# Designing an antibody Fv against the LarC family nickel insertion protein of Nitrolancea hollandica

Target sequence: MDVYLTPIIMKRGRPATKVSVICESPLRREIEHVLMRHSTTLGLRTMPLDRTKAGRRIEEVVTRWGDVRVKLKIWRGRVLEAVPEYADCLAIQRETGIPIRLIYGEVVRIAEAYVGRRMEGDE

Starting heavy (HC) and light (LC) chains, each numbered sequentially: VH: EVQLVESGGDLVKPGGSLKLSCAASGFTFSDYQMSWVRQTPDKRLEWVATIAALTSRTYYPDTVKGRFTISRDNAKNTLYLQMSSLKSEDTAMYYCTRTRIGVPEDSVSIDYWGQGTSVTVSS VL: NIMMTQSPSSLAVSAGEKVTMNCKSSQSLNLGLFGGGRLAWYQQKPGQSPKLLIYWVSNRYSGVPDRFTGSGSGTDFTLTISSVQTEDLAVYYCHQILSSSSNTFGGGTKLEIK

Backbone model:
Amino acid sequence: MDVYLTPIIMKRGRPATKVSVICESPLRREIEHVLMRHSTTLGLRTMPLDRTKAGRRIEEVVTRWGDVRVKLKIWRGRVLEAVPEYADCLAIQRETGIPIRLIYGEVVRIAEAYVGRRMEGDE
Amino acid sequence: EVQLVESGGDLVKPGGSLKLSCAASGFTFSDYQMSWVRQTPDKRLEWVATIAALTSRTYYPDTVKGRFTISRDNAKNTLYLQMSSLKSEDTAMYYCTRTRIGVPEDSVSIDYWGQGTSVTVSS
Amino acid sequence: NIMMTQSPSSLAVSAGEKVTMNCKSSQSLNLGLFGGGRLAWYQQKPGQSPKLLIYWVSNRYSGVPDRFTGSGSGTDFTLTISSVQTEDLAVYYCHQILSSSSNTFGGGTKLEIK
């Protein structure tokens, strides 16, 4: 869930702040109650949002330092992006003293083999 | 030429301990992930331990975790397996193996096997 | 854990015949991706250590004759020998390697030459 504060200009040039909340539908009434009790507003605007999300997978790759997790972004049945888990690379740096940039770079190079690959069962 | 020569296999009683060694030559030992794989009398192959090339990271199946410890000495080009609390089901030929991580970047396989050292756990 | 099942457990053929043996995993070796690329085959001749035959499903290791062909994806994989030679008498093992902590061998297929 997210909360936004947006500077706005009201009638007659008055400065104000727009508060926007993104929440899941079951929380709507609770969030409306909080906003009405804790602000000067007499009303709220609500709208349903349609959100488009990419798929997500975690894959392990074998490196000469051990296994590193790679996060895959899946879009329309294909791997769009493959990003090493930074925490895994940082752990290797802490153990070896090798600069994180070199570790991350090698894992990215291995992970590029996944980009463009299809999901099983897709065509 | 790549050589992996195991030693230290013996006849031991249940509950006993044994340390296996593997002398490696013909390649840059510190660049390779190494593993132990055993072959039981019924000819089944079972992975028992893996150690990363450049970190202290080790991996074990549940069947040996807590009883076996893989280690390496890169200065001596030697892989070790310390076995304790030995059981009759640990009776096998133990192979030292080298892991290939190659082209394609995520192609993982065992490209060299030693000749094996025999461990028998019997009353 | 991933179970690897090989079939048949044994077979006997005449030299020159075509042989196909199967390896099936209990779950996809690509985790929904990559068509099972982390699968290898090993050959173990009598009295010898295993030797790498096929890696990445279908790539022949150096020195492996072209009569050996690997194929498959997902959960179903095959090793084919197009014209069996007498020196091919061995047990053949498949091996999945999803990670350093997840790798298992099949039970083997014993090939005999009549």
């Amino acid at each position: 869930m997210d909360v936004y504060l947006t500077p706005i200009i009201m009638k007659r040039g008055r400065p104000a702040t727009k508060v926007s909340v993104i929440c899941e539908s079951p929380l709507r009434r609770e969030i409306e109650h909080v906003l009405m009790r804790h602000s000067t507003t007499l009303g709220l605007r609500t709208m349903p949002l349609d959100r488009t999300k990419a798929g997500r997978r975690i894959e392990e790759v074998v490196t000469r330092w051990g296994d590193v997790r790679v996060k895959l972004k899946i879009w329309r049945g294909r791997v769009l992006e493959a990003v090493p888990e930074y925490a895994d690379c940082l752990a290797i740096q802490r153990e070896t003293g090798i600069p994180i940039r070199l570790i991350y770079g090698e894992v990215v190079r291995i992970a590029e083999a996944y980009v463009g690959r299809r999901m099983e069962g897709d065509e | 030429e790549v050589q992996l020569v195991e030693s230290g296999g013996d006849l031991v009683k249940p509950g006993g301990s044994l340390k296996l060694s593997c002398a490696a030559s013909g390649f840059t030992f510190s660049d390779y992930q190494m593993s132990w794989v055993r072959q039981t009398p019924d000819k089944r192959l079972e992975w028992v331990a893996t150690i990363a090339a450049l970190t202290s990271r080790t991996y074990y199946p549940d069947t040996v975790k807590g009883r076996f410890t893989i280690s390496r000495d890169n200065a001596k080009n030697t892989l070790y397996l310390q076995m304790s609390s030995l059981k009759s089901e640990d009776t096998a030929m133990y192979y030292c193996t080298r892991t290939r991580i190659g082209v394609p970047e995520d192609s993982v396989s065992i490209d060299y096997w030693g000749q094996g050292t025999s461990v028998t756990v019997s009353s | 854990n991933i179970m690897m099942t090989q079939s048949p457990s044994s077979l006997a053929v005449s030299a020159g015949e075509k042989v196909t043996m199967n390896c099936k995993s209990s779950q996809s070796l690509n985790l929904g991706l990559f068509g099972g690329g982390r699968l290898a085959w090993y050959q173990q001749k009598p009295g010898q250590s295993p030797k790498l035959l096929i890696y990445w499903v279908s790539n022949r290791y150096s020195g492996v004759p072209d009569r050996f062909t690997g194929s498959g994806s997902g959960t179903d994989f095959t090793l084919t020998i197009s014209s069996v030679q007498t020196e091919d008498l061995a047990v053949y093992y498949c091996h999945q390697i999803l990670s350093s902590s997840s790798n298992t061998f099949g039970g083997g297929t014993k090939l005999e030459i009549k």

All structures and outcomes here are model predictions, untested by experiment.

## Round 1

Neither LC G37 nor LC V57 keeps contact with the target. What do G37I and V57I do?

Prediction: The pair is harmless, and the starting design remains the running best. LC I37 grazes target R117 and LC W56 now meets it, but both isoleucines seem too peripheral to matter.

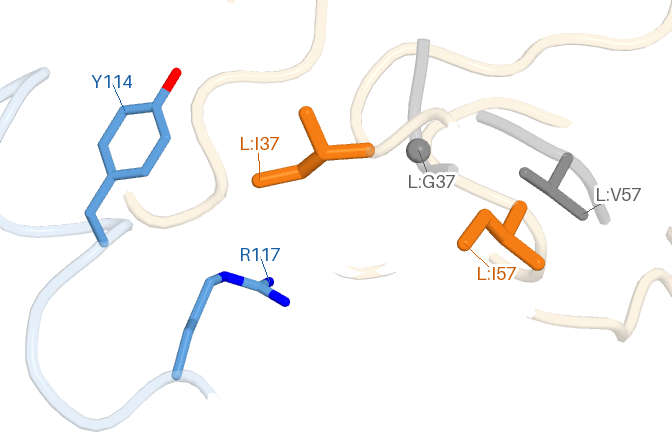
LC G37I and V57I with target Y114 and R117; close-ups show old side chains in gray, new ones in orange and the target in blue. These views use one predicted model apiece and draw its polar contacts as dashes; some don't hold up in repeat predictions, and the text doesn't count them.

## Round 2

HC R100 has no lasting contact, HC D106 brushes target Y114, and LC G32 hydrogen-bonds backbone to backbone with target E120. How do HC R100E, HC D106H and LC G32F fare?

Prediction: The variant ranks lower. LC F32 reaches target L72, I74 and M119, and HC H106 meets A113, but the E120 bond goes and HC L54 leaves target R64 and W65. These losses may outweigh the added packing.

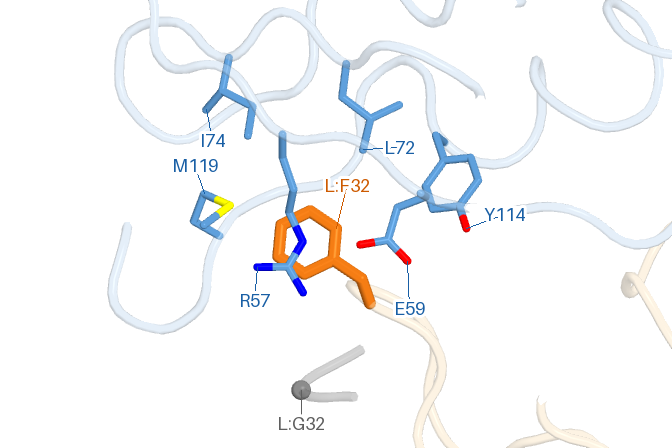
LC G32F with target R57, E59, L72, I74 and M119, the old binder overlaid on the new pose.

## Round 3

LC S28 hydrogen-bonds to target E120, while LC S101 skims target D67. What follows from S28R and S101D?

Prediction: Computed binding holds steady, and neither is kept. LC R28 forms a salt bridge with E120, perhaps offset by HC L54 losing target R64.

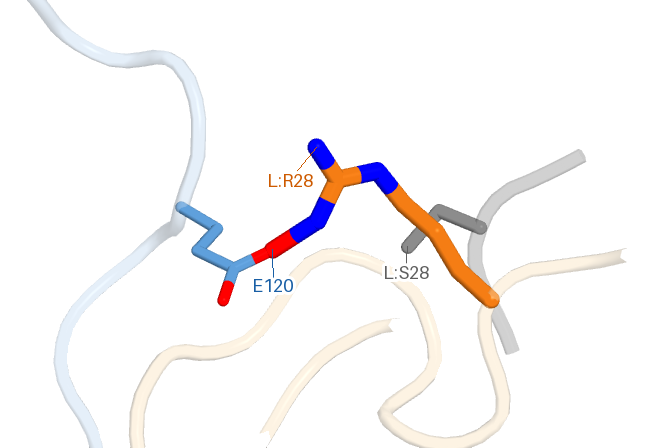
LC S28R with target E120.

## Round 4

HC A53 nestles against target R64 with a backbone hydrogen bond, HC R57 salt-bridges to target E95, and LC L31 grazes target R57 and E59. What about HC A53L, HC R57N and LC L31F?

Prediction: Computed binding goes down sharply, and no reliable complex emerges. Crowding at HC 53 or the missing salt bridge could be responsible, but the substitutions cannot be separated.

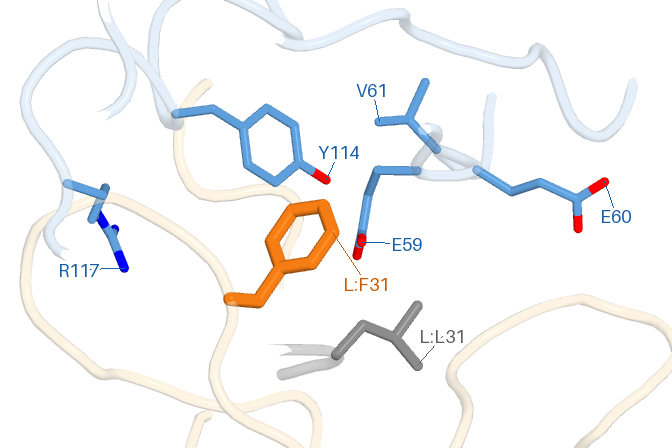
LC L31F with target E59, E60, V61, Y114 and R117, the variant overlaid on the earlier pose.

## Round 5

HC R57 pairs with target E95, and HC E105 has no stable partner. How do R57W and E105W compare?

Prediction: They rank level with the running best and are set aside. HC W57 covers target G66, A91 and I92 and hydrogen-bonds to E95, while HC W105 meets target A113 and R117. Aromatic packing may compensate for the lost charge pair.

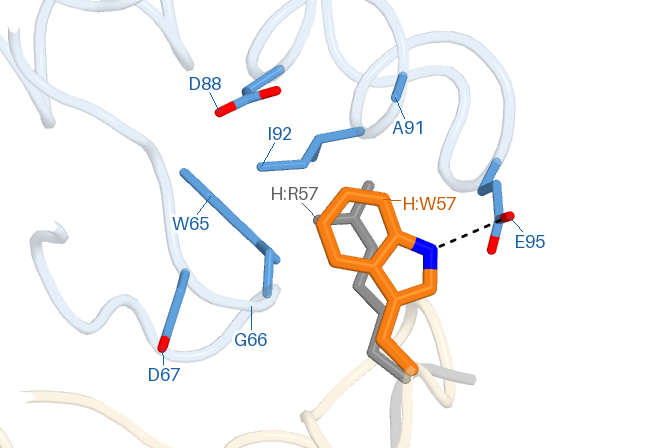
HC R57W with target W65, G66, A91, I92 and E95.

## Round 6

LC N103 makes no consistent target contact. What does N103Q change?

Prediction: It is harmless but not kept. The longer amide also finds no partner, which probably explains the tie.

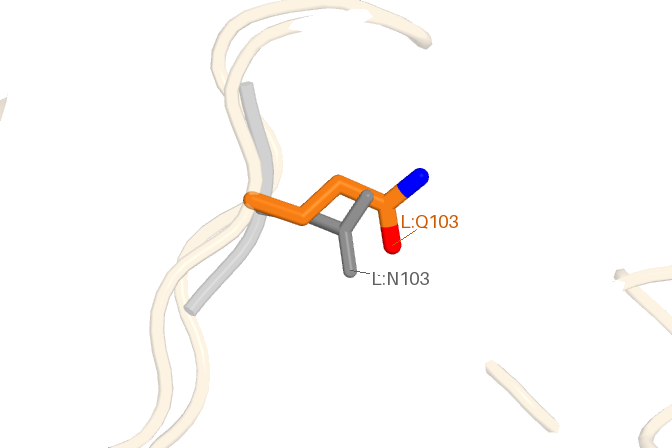
LC N103Q, with no target residue close enough to draw.

## Round 7

HC A53 lies against target R64, LC N30 brushes target E120, and LC S100 hydrogen-bonds to target D67 through backbone and side chain. What comes of HC A53R, LC N30S and LC S100T?

Prediction: The set is computed to be strongly unfavorable, leaving the binder's placement uncertain. As in round 4, HC A53 is enlarged, suggesting limited room there, although neither round isolates it.

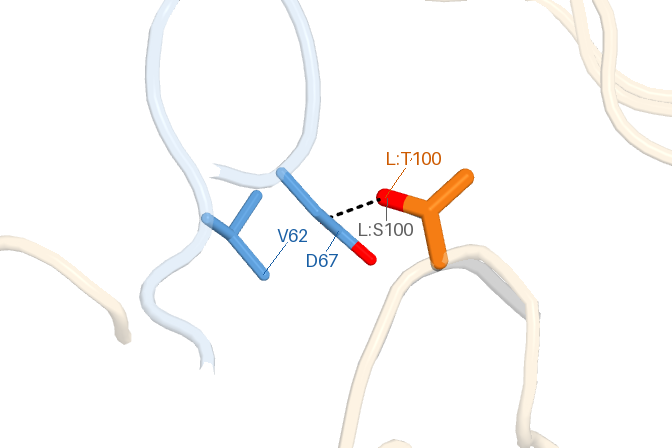
LC S100T with target V62 and D67.

## Round 8

HC T55 touches target W65 and E95 and hydrogen-bonds to the W65 backbone; HC P104 has no regular contact. What do T55P and P104T do?

Prediction: The variant ranks higher and becomes the running best. HC P55 gives up those contacts and HC T104 only skims target A113. However, HC L54 trades target R64 for E95 and T96, and HC R57 bonds to the W65 backbone. Proline may favor this loop arrangement, though either substitution could contribute.

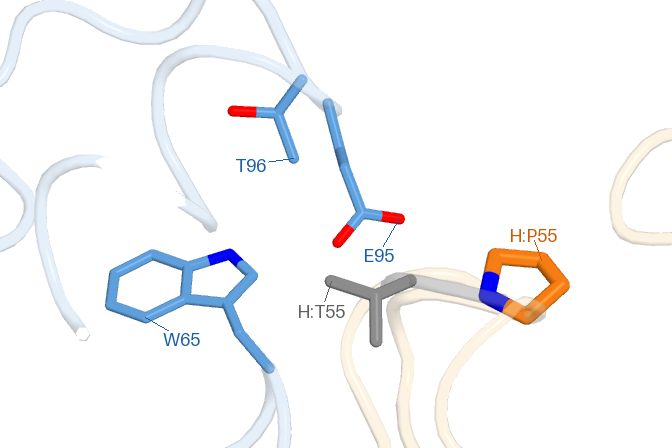
HC T55P with target W65, E95 and T96.

## Round 9

LC L31 now rests against target E59 and Y114, its backbone bonded to target R57. What is the effect of L31Q?

Prediction: It is harmful. Glutamine makes no lasting contact, and neighboring backbone bonds to target R118 and E120 disappear. Leucine probably steadies this version of the loop.

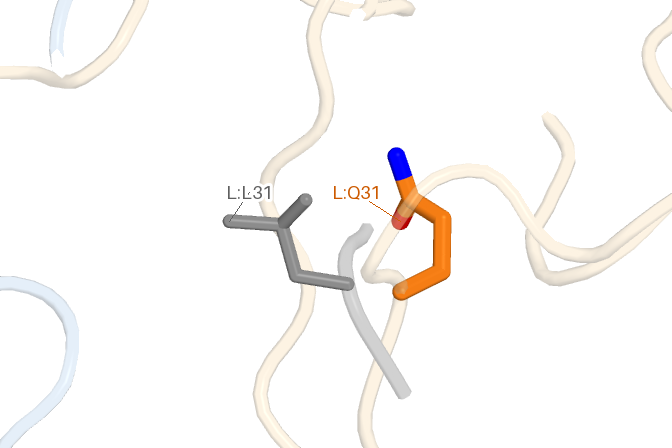
LC L31Q, the old binder overlaid on the new pose, with no target residue close enough to draw.

## Round 10

HC D106 lies against target Y114 and hydrogen-bonds to it. How does D106N fare?

Prediction: Computed binding goes up, and this becomes the running best. HC N106 bonds to the target V62 backbone and contacts I110. Unlike aspartate, asparagine can donate a hydrogen bond, and it likely costs less to bury beside nonpolar residues.

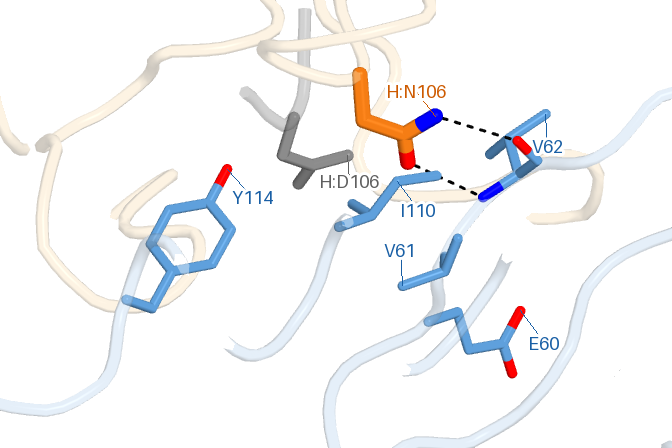
HC D106N with target V61, V62, I110 and Y114.

## Round 11

LC N30 touches target E120 and bonds through its backbone to target R57, while LC L31 contacts target E59. What happens with N30D and L31Q?

Prediction: The pair is harmless and is not carried forward. LC D30 disengages and LC Q31 only grazes target R57 and E59, so the contacts do not explain the tie.

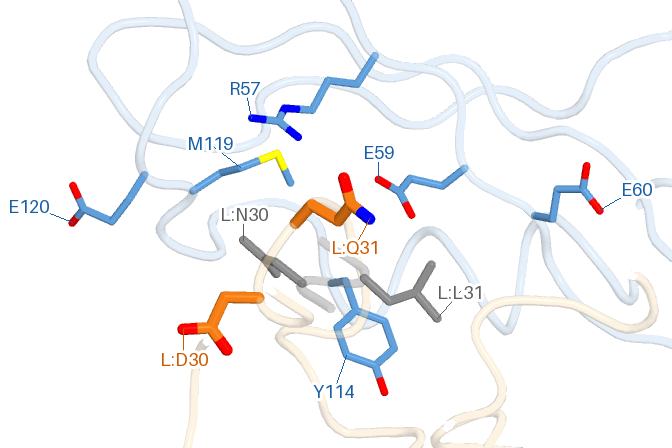
LC N30D and L31Q with target R57, E59 and E120.

## Round 12

LC S99 sits against target E60. What does S99G do?

Prediction: The ranking is unchanged, and serine stays. Glycine only brushes target E60, V62 and D67, suggesting that this side chain contributes little.

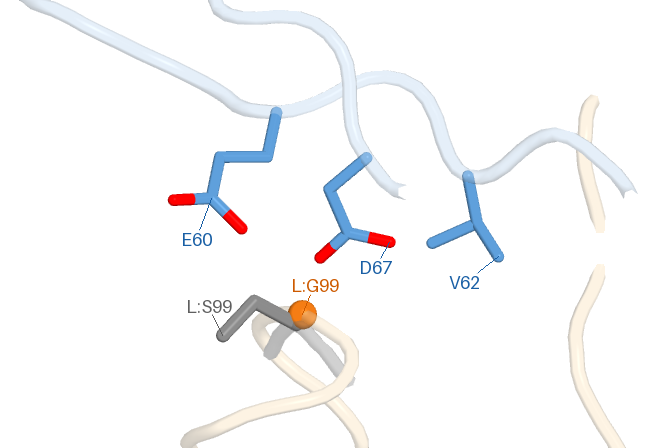
LC S99G with target E60, V62 and D67.

## Round 13

HC I101 contacts target V62, LC L33 lies against target Y114 and M119, and LC R38 hydrogen-bonds to the target E60 backbone. How do HC I101N, LC L33M and LC R38K compare?

Prediction: The variant is inferior by the score. LC M33 keeps leucine's partners and adds target R117, but HC N101 leaves V62 and LC K38 loses the bond. Those losses are the likelier causes.

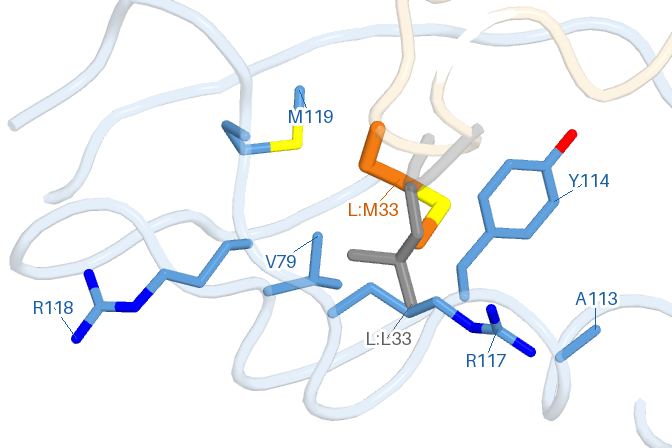
LC L33M with target Y114, R117 and M119.

## Round 14

LC R38 bonds to the target E60 backbone. What follows from R38G alone?

Prediction: It is computed to be unfavorable. Glycine cannot reach the target, and HC N106 also loses its bond to target V62. Arginine's length and charge plausibly suit this acidic strand, consistent with the lysine result.

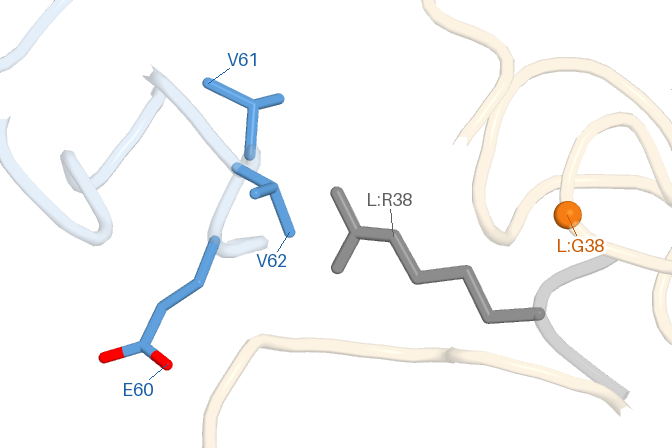
LC R38G with target E60, V61 and V62.

## Round 15

LC N30 engages target R57 and E120, LC L31 contacts target E59, and LC G32 skims target E59 and Y114. What do N30G, L31Q and G32S do together?

Prediction: The trio is superior by the score and becomes the running best. The LC Q31 backbone bonds to target R57 and E120, LC S32 bonds to E59, and LC L33 reaches V79, although LC R38 loses its E60 bond. Since L31Q alone was predicted harmful, its value seems to depend on context; flexible LC G30 may let the loop resettle.

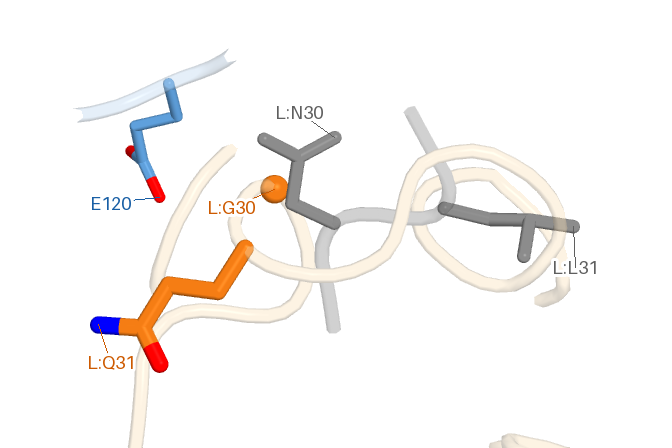
LC L31Q and N30G with target E120, the old binder overlaid on the new pose.

## Round 16

HC D31 grazes target R64. LC L33 fits among target L72, V79, Y114 and M119, its backbone bonded to E59. What about HC D31Q and LC L33F?

Prediction: Computed binding stays level, and neither is adopted. HC Q31 remains peripheral. LC F33 adds target R117, but LC S32 and F34 lose their bonds to E59, possibly cancelling the gain.

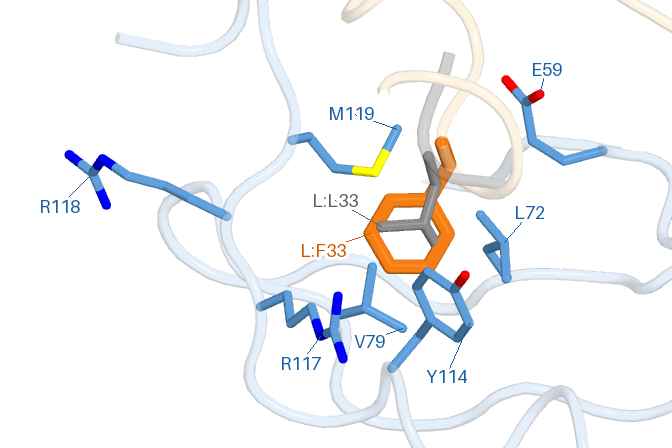
LC L33F with target E59, L72, V79, Y114, R117 and M119.

## Round 17

HC Y59 hydrogen-bonds to the target D67 backbone, HC E105 brushes target Y114, and LC S32 bonds to target E59. How do HC Y59W, HC E105N and LC S32R fare?

Prediction: This variant ranks lower. HC W59 meets target G66, HC N105 has no partner, and LC R32 touches E59 without a salt bridge. Removing both hydroxyls, and their hydrogen bonds, may explain the drop.

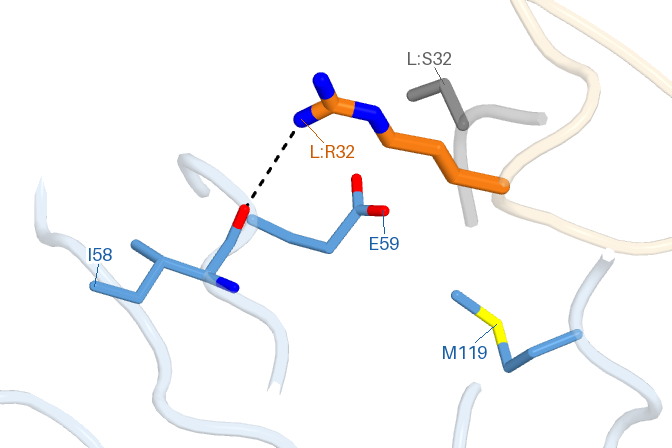
LC S32R with target I58, E59 and M119.

## The overall best

The round 15 design ranks far above the start, with a confidently predicted interface. It carries HC T55P, P104T and D106N, and LC N30G, L31Q and G32S.

Final sequences: VH: EVQLVESGGDLVKPGGSLKLSCAASGFTFSDYQMSWVRQTPDKRLEWVATIAALPSRTYYPDTVKGRFTISRDNAKNTLYLQMSSLKSEDTAMYYCTRTRIGVTENSVSIDYWGQGTSVTVSS VL: NIMMTQSPSSLAVSAGEKVTMNCKSSQSLGQSLFGGGRLAWYQQKPGQSPKLLIYWVSNRYSGVPDRFTGSGSGTDFTLTISSVQTEDLAVYYCHQILSSSSNTFGGGTKLEIK

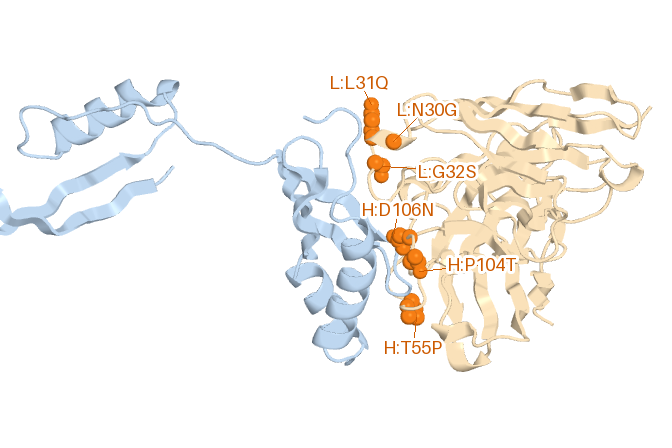
The final complex, with the target pale blue, the binder pale orange and side chains changed from the start as orange spheres.

## What this target wants

Around target R64, W65 and E95, the predictions favor small HC A52 and A53, nonpolar HC L54, and polar partners for E95 at HC S56 and R57. At target V62, they favor nonpolar HC I101 and V108 beside a neutral amide at HC 106.

In the modelled complex, hydrophobic LC L33 and F34 cover target V70, L72, V79 and Y114. Hydroxyls at LC S28, S32 and S100 and HC Y59 bond to target E120, E59 and D67, and the LC Q31 backbone bonds to target R57 and E120.

The predictions argue against shortening LC R38 or introducing LC L31Q alone. More tentatively, they disfavor bulk at HC 53 or LC 32 and polarity at HC 101. Extra side-chain bulk brings no computed gain in these rounds, and more contact alone does not mean a higher rank.